Engineer: What is the target, and where is its site?

Analyst: It is a DUF2867 domain-containing protein from Actinosynnema sp. ALI-1.44, possibly just one domain. The site covers an exposed strand, nearby loops and a helix bearing several arginines.

Engineer: The target sequence is MGLLDVVDYQDSYVVIGSPGLRAGRSADALAALAFGSVPRLRGVVAALQRCVLRLRLDASSSAPLSGWKRLRDEPDEAVYGVDGTLLVLRLVVSATAAKIQVSTLVRFDKPAGRLLWAVAGPVHRVVARVVLHRGIDAARRENTRPA

We start from this 84-residue minibinder: LSEEELERLIREAIRTHDPRFIDALIERVDSPRIRRFLEALKRELEEEGDFLIEIEQLGPNRYRYTIRSPGGTYEVEFEYRRRR

Structure prediction before any mutation:
Amino acid sequence: MGLLDVVDYQDSYVVIGSPGLRAGRSADALAALAFGSVPRLRGVVAALQRCVLRLRLDASSSAPLSGWKRLRDEPDEAVYGVDGTLLVLRLVVSATAAKIQVSTLVRFDKPAGRLLWAVAGPVHRVVARVVLHRGIDAARRENTRPA
Amino acid sequence: LSEEELERLIREAIRTHDPRFIDALIERVDSPRIRRFLEALKRELEEEGDFLIEIEQLGPNRYRYTIRSPGGTYEVEFEYRRRR
């Protein structure tokens, strides 16, 4: 539910760590922690998503990604989505006791979307690394905070 | 050792968090680039701490695995045929 019928581009980031990193959080809570750790970057990225990629952001959404819809919210899996005329994006966060995986899936609906992603894709990968490193640091700080 | 089988075994080592899968692979691999990647992966799996493995789909049957560490960036690419 909520995934793409055609996936033209995909990447994944696998966070390998001690079982305690997750600390009982749902996949949605992990996403919220990661994106919550970079509020200004999140805002800049949303603006670029709206203006450059022409994605239809939903200002009323409560998802961890500004303007994306929460398509699935299960304990071990959260799926977020946003559509545009040029391309369609999905972000999948899946989690087990020892592994957290974040996947980005893209469908190109127009040739211009593929061209834009040729430039935006590398930028996306840098952003993903920053968000995930900040999220790991935030999770460690929260996990070691006195109750 | 085919690229498909090698990629499958790397996925299994990541899934199980078991560096022993990697020891067996290192003995069977002739490519210095792939060996360096496997040694980096083994090191990260053995160390206490969290790390990221990047997996990028470059085409229908092509994937790139990347480990970024203070000691360097290690990449391998795989291409294999789909099963019927």

How are changes judged?

Analyst: Every structure and outcome here is a computed prediction, with no affinity measured. Each step modifies the current lead and is compared with it.

Engineer: What does V76→I do to the starting design?

Analyst: Predicted affinity barely moves. Neither side chain, on the binder's third strand, makes steady contact with the target, and valine stays.

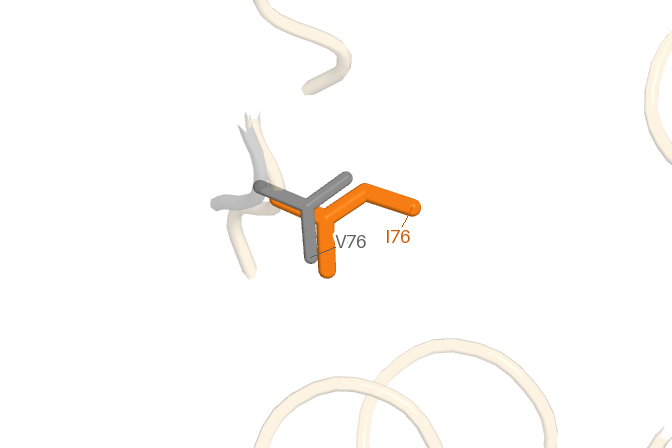
V76→I, with no target residue near enough to draw; close-ups show old side chains gray, new ones orange and target residues blue. Only one of the repeated predictions is pictured each time, with dashes for its possible hydrogen bonds; the description keeps to bonds found in a majority of the models.

Engineer: And E7→D/R15→E/I34→T?

Analyst: Predicted affinity rises, and all three carry forward. In the binder's first helix, R15 had no lasting contact, whereas E15 forms a salt bridge with target K99. Positions 7 and 34 stay off the interface. Charge pairing is the likely cause, though this step cannot separate the changes.

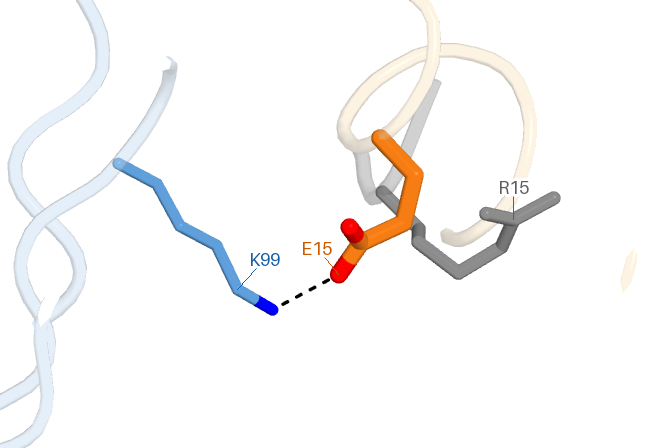
R15→E with target K99.

Engineer: What about D50→T?

Analyst: Predicted affinity rises again, so threonine joins the current lead. This binder loop residue trades a salt bridge with target R140 for a hydrogen bond, still resting against target G17 and I136 but losing L21 and S18. A neutral side chain may be easier to bury there.

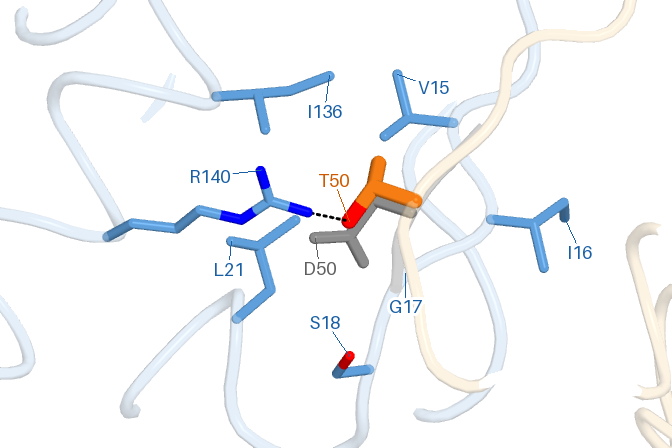
D50→T among target G17, S18, L21, I136 and R140.

Engineer: How does H17→L/L41→F/G49→N fare?

Analyst: The set raises predicted affinity and is kept. Binder H17 only grazed the target, but leucine settles against target I16 and A98, while binder F41 and N49 make glancing contacts. Nearby packing shifts, and binder I14 gains a backbone hydrogen bond to target K99. Leucine's hydrophobic fit plausibly helps, but it is not isolated here.

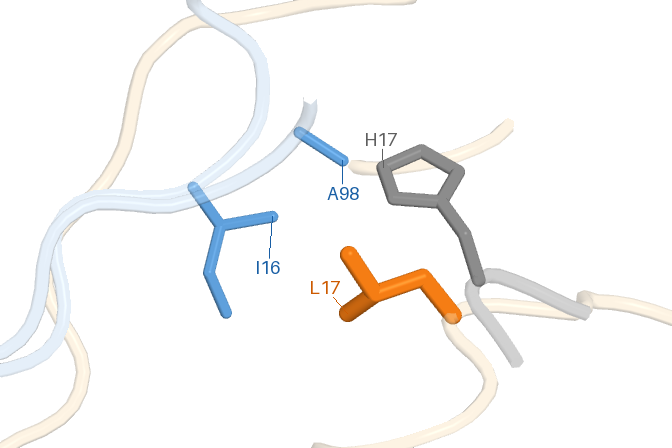
H17→L with target I16 and A98, the old binder overlaid on the new pose.

Engineer: What happens with R68→Y?

Analyst: Predicted affinity holds steady, so arginine remains. On the binder's second strand, tyrosine replaces a like-charge encounter with a hydrogen bond to target R129. However, binder E54 loses its salt bridge to that arginine, so the effects may cancel.

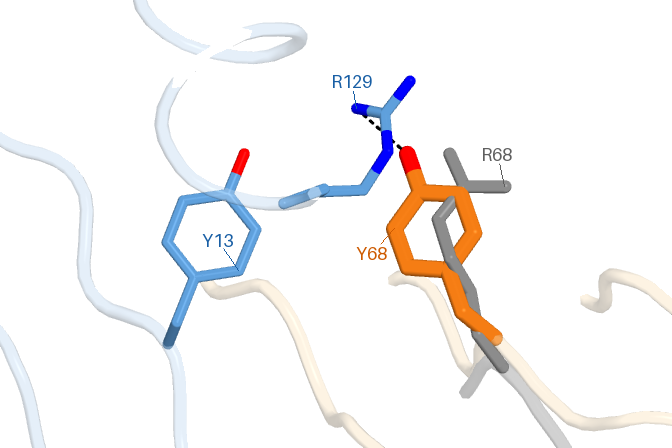
R68→Y with target Y13 and R129.

Engineer: And F51→Q?

Analyst: Predicted affinity falls sharply. F51, on the binder's first strand, pairs backbones with target I16 and lays its ring against it. With glutamine the binder takes a different pose, and Q51 hydrogen-bonds to target H133 instead. Hydrophobic packing probably helps hold the strands in register, and phenylalanine stays.

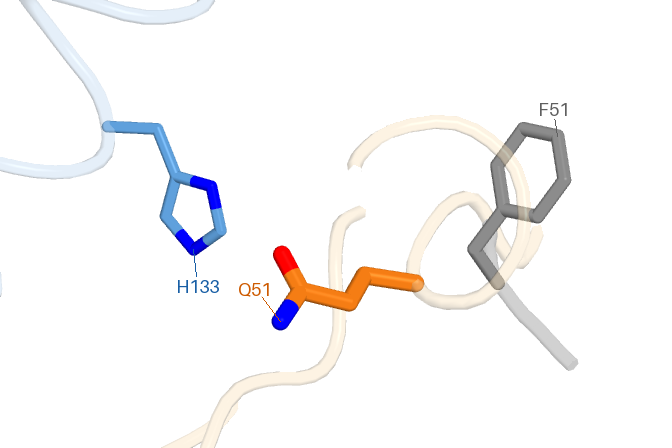
F51→Q with target H133, the old binder overlaid on the new pose.

Engineer: What about F51→Q/T66→I/S69→A?

Analyst: There is a steep fall in predicted affinity, and the set is discarded. The pose shifts, with binder Q51 and A69 merely brushing the target helix and I66 making no steady contact. Losing phenylalanine could account for it, as it does alone.

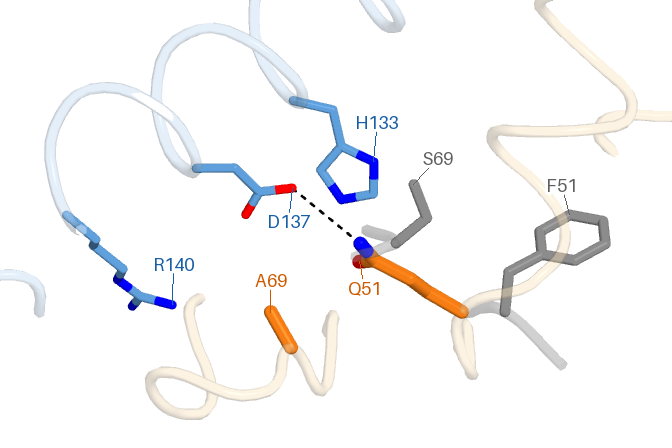
F51→Q/S69→A with target H133, D137 and R140, the old binder overlaid on the new pose.

Engineer: And F51→Q/I67→L/S69→A?

Analyst: Predicted affinity again falls far below the current lead, which stands. In the altered pose, binder Q51 has no stable partner, while L67 and A69 skim target R129 and D137. With glutamine present, this says little about the other changes.

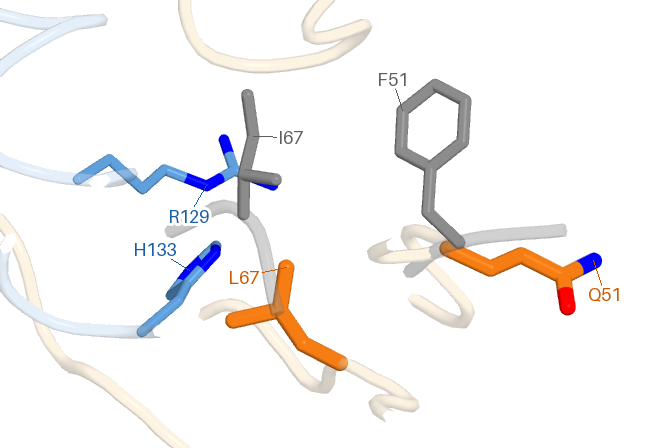
F51→Q/I67→L with target R129 and H133, the old binder overlaid on the new pose.

Engineer: What does T73→V do?

Analyst: It leaves predicted affinity essentially level and is not adopted. This position on the binder's third strand stays clear of the target, whether polar or hydrophobic.

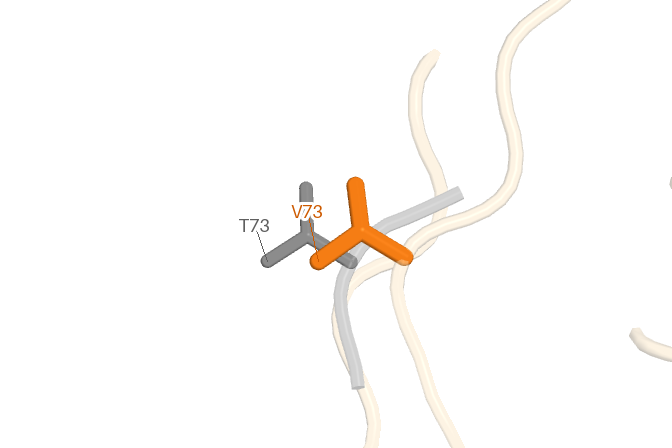
T73→V, with no target residue near enough to draw.

Engineer: How about I53→L?

Analyst: Predicted affinity is about the same. Both isomers, on the binder's first strand, pair backbones with target V14 and lean on target I16, so branching seems unimportant. Isoleucine stays.

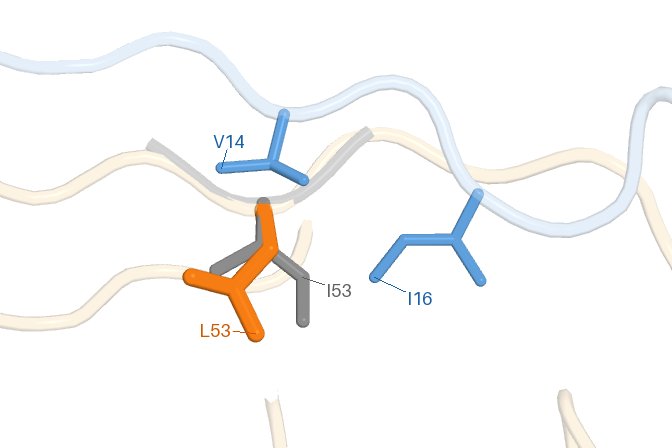
I53→L with target V14 and I16.

Engineer: And E56→M?

Analyst: Predicted affinity hardly changes, and glutamate is retained. Methionine gives up the salt bridge to target R125 and the contact with target Y9, yet still lies along the arginine. That charge pair appears dispensable.

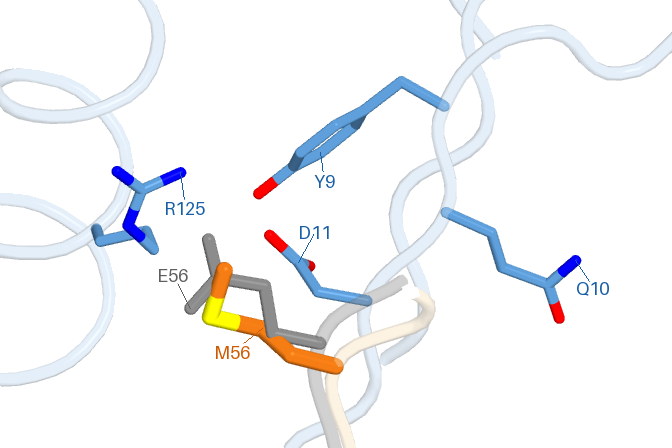
E56→M with target Y9, Q10, D11 and R125.

Engineer: What follows from E15→D/F51→V/L52→R?

Analyst: Predicted affinity falls, so none is kept. Binder D15 preserves the bridge to target K99. Binder V51 keeps its backbone pairing but no longer packs against target I16, and R52 loses leucine's snug fit with target Y13, V14 and L132. Lost hydrophobic contact is the likely cost, from either position or both.

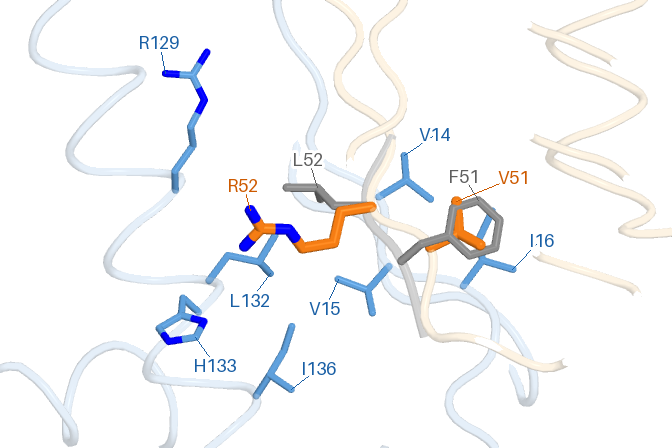
F51→V/L52→R among target V14, I16, L132, H133 and I136.

Engineer: What about I67→L alone?

Analyst: Predicted affinity rises, making this the current lead. Neither residue, on the binder's second strand, steadily touches the target, so contacts do not explain the gain. Internal packing is one possibility.

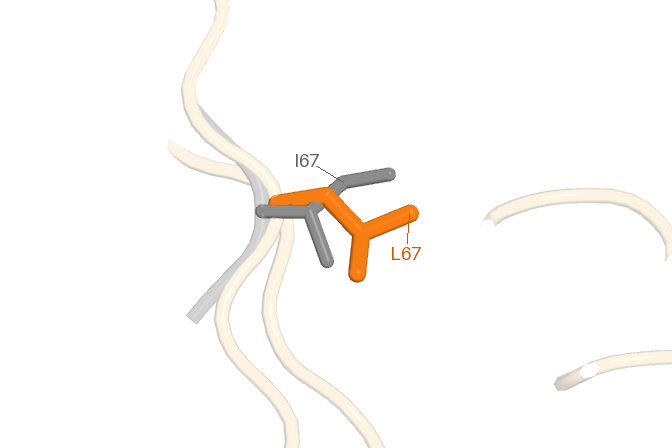
I67→L, with no target residue near enough to draw.

Engineer: And E54→K?

Analyst: A large fall in predicted affinity rules it out. Binder E54 rests on target Y13 and bridges to target R129; with lysine, both contacts vanish and the pose changes. Since R68→Y lost that bridge without penalty, placing a positive charge near the arginine may matter more than losing the pair.

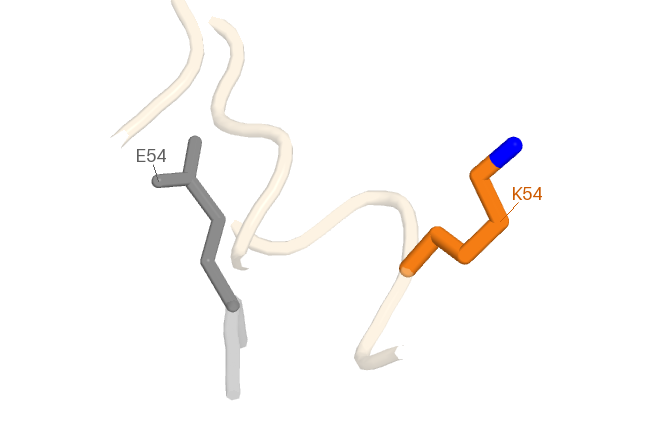
E54→K, the old binder overlaid on the new pose, with no target residue near enough to draw.

Engineer: How does T50→H/Q57→F/R68→W fare?

Analyst: Predicted affinity falls, and the current lead stands. Binder T50 by now hydrogen-bonds to target G17 and S18, and histidine trades those bonds for packing. Binder F57 keeps the strand pairing but loses glutamine's side-chain bond to the backbone of target Q10. Binder W68 lies against target R129. The added bulk may not repay the lost hydrogen bonds, though no single change can be blamed.

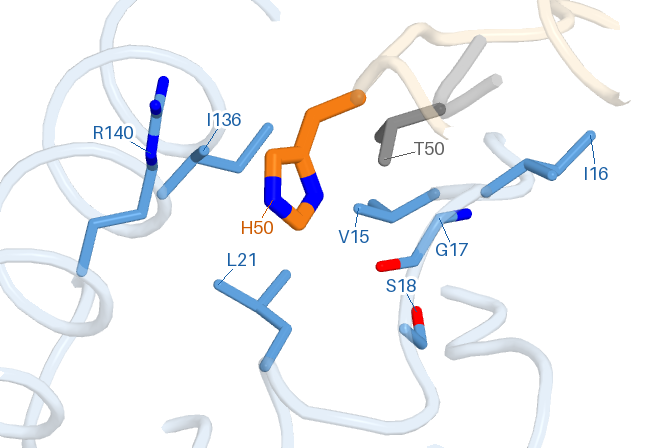
T50→H among target G17, S18, L21, I136 and R140.

Engineer: What about E15→R/T34→L/T66→I?

Analyst: Predicted affinity falls heavily, and the set is dropped. The bridge to target K99 disappears, and binder R15 meets target M1 in a different pose. Binder positions 34 and 66 remain out of contact. Charge reversal is the main suspect, consistent with the earlier gain involving E15, but neither step isolates it.

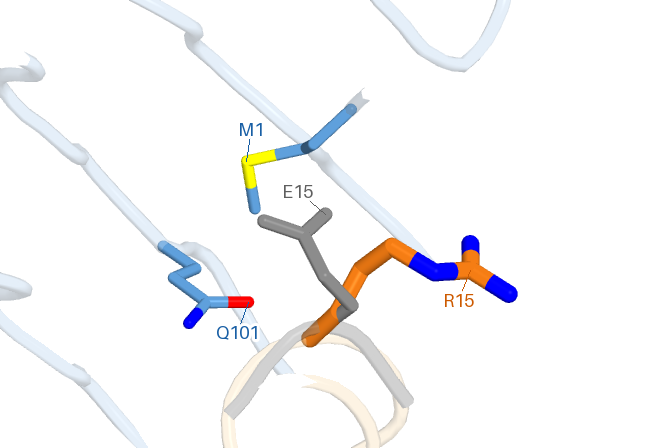
E15→R with target M1 and Q101, the old binder overlaid on the new pose.

Engineer: And L17→G?

Analyst: That lowers predicted affinity, so leucine stays. Glycine loses the packing against target I16, A98 and K99, and binder I14's backbone bond to K99 goes too. This single change suggests that leucine contributes, by covering that patch and perhaps steadying its loop.

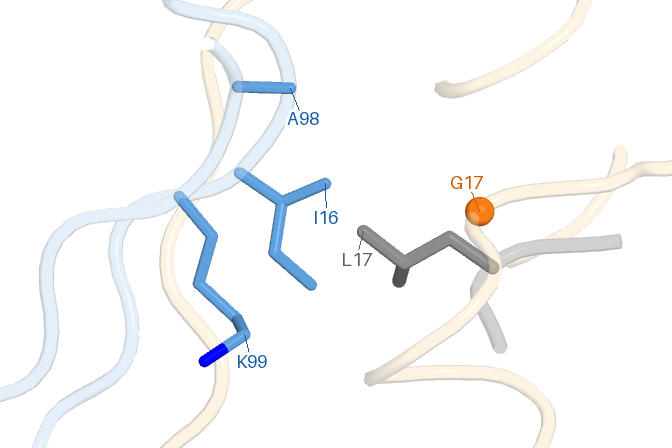
L17→G with target I16, A98 and K99.

Engineer: Which design is best overall?

Analyst: The one carrying E7→D/R15→E/H17→L/I34→T/L41→F/G49→N/D50→T/I67→L. Its predicted affinity is far above the start's, and its interface is confidently modelled.

Its sequence is LSEEELDRLIREAIETLDPRFIDALIERVDSPRTRRFLEAFKRELEEENTFLIEIEQLGPNRYRYTLRSPGGTYEVEFEYRRRR

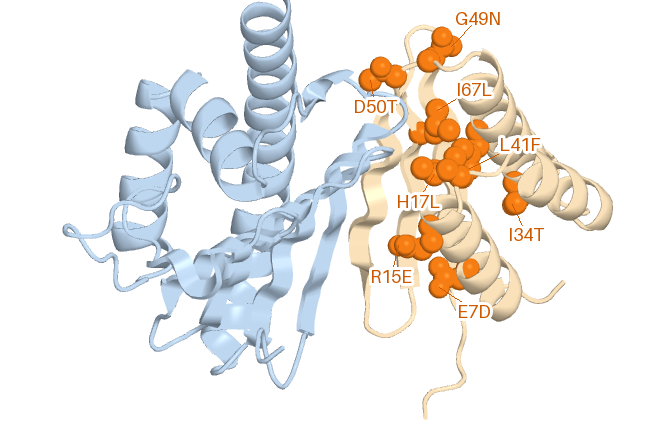
The final complex, with the target pale blue, the binder pale orange and side chains that differ from the start as orange spheres.

Engineer: What does this target want from a binder?

Analyst: The predictions favor a strand whose backbone at binder positions 51, 53, 55 and 57 pairs with target I16, V14, S12 and Q10. Hydrophobic side chains support it: phenylalanine at 51, isoleucine or leucine at 53 and leucine at 17 cover target I16, while leucine at 52 reaches target L132.

They also favor binder glutamate at 54 facing target R129, an acid at 15 facing target K99, threonine at 50 and probably glutamine at 57. Leucine at 67 helps without direct contact, and position 56 tolerates methionine. They disfavor glutamine at 51, lysine at 54 and glycine at 17 and, less certainly, arginine at 15 or 52.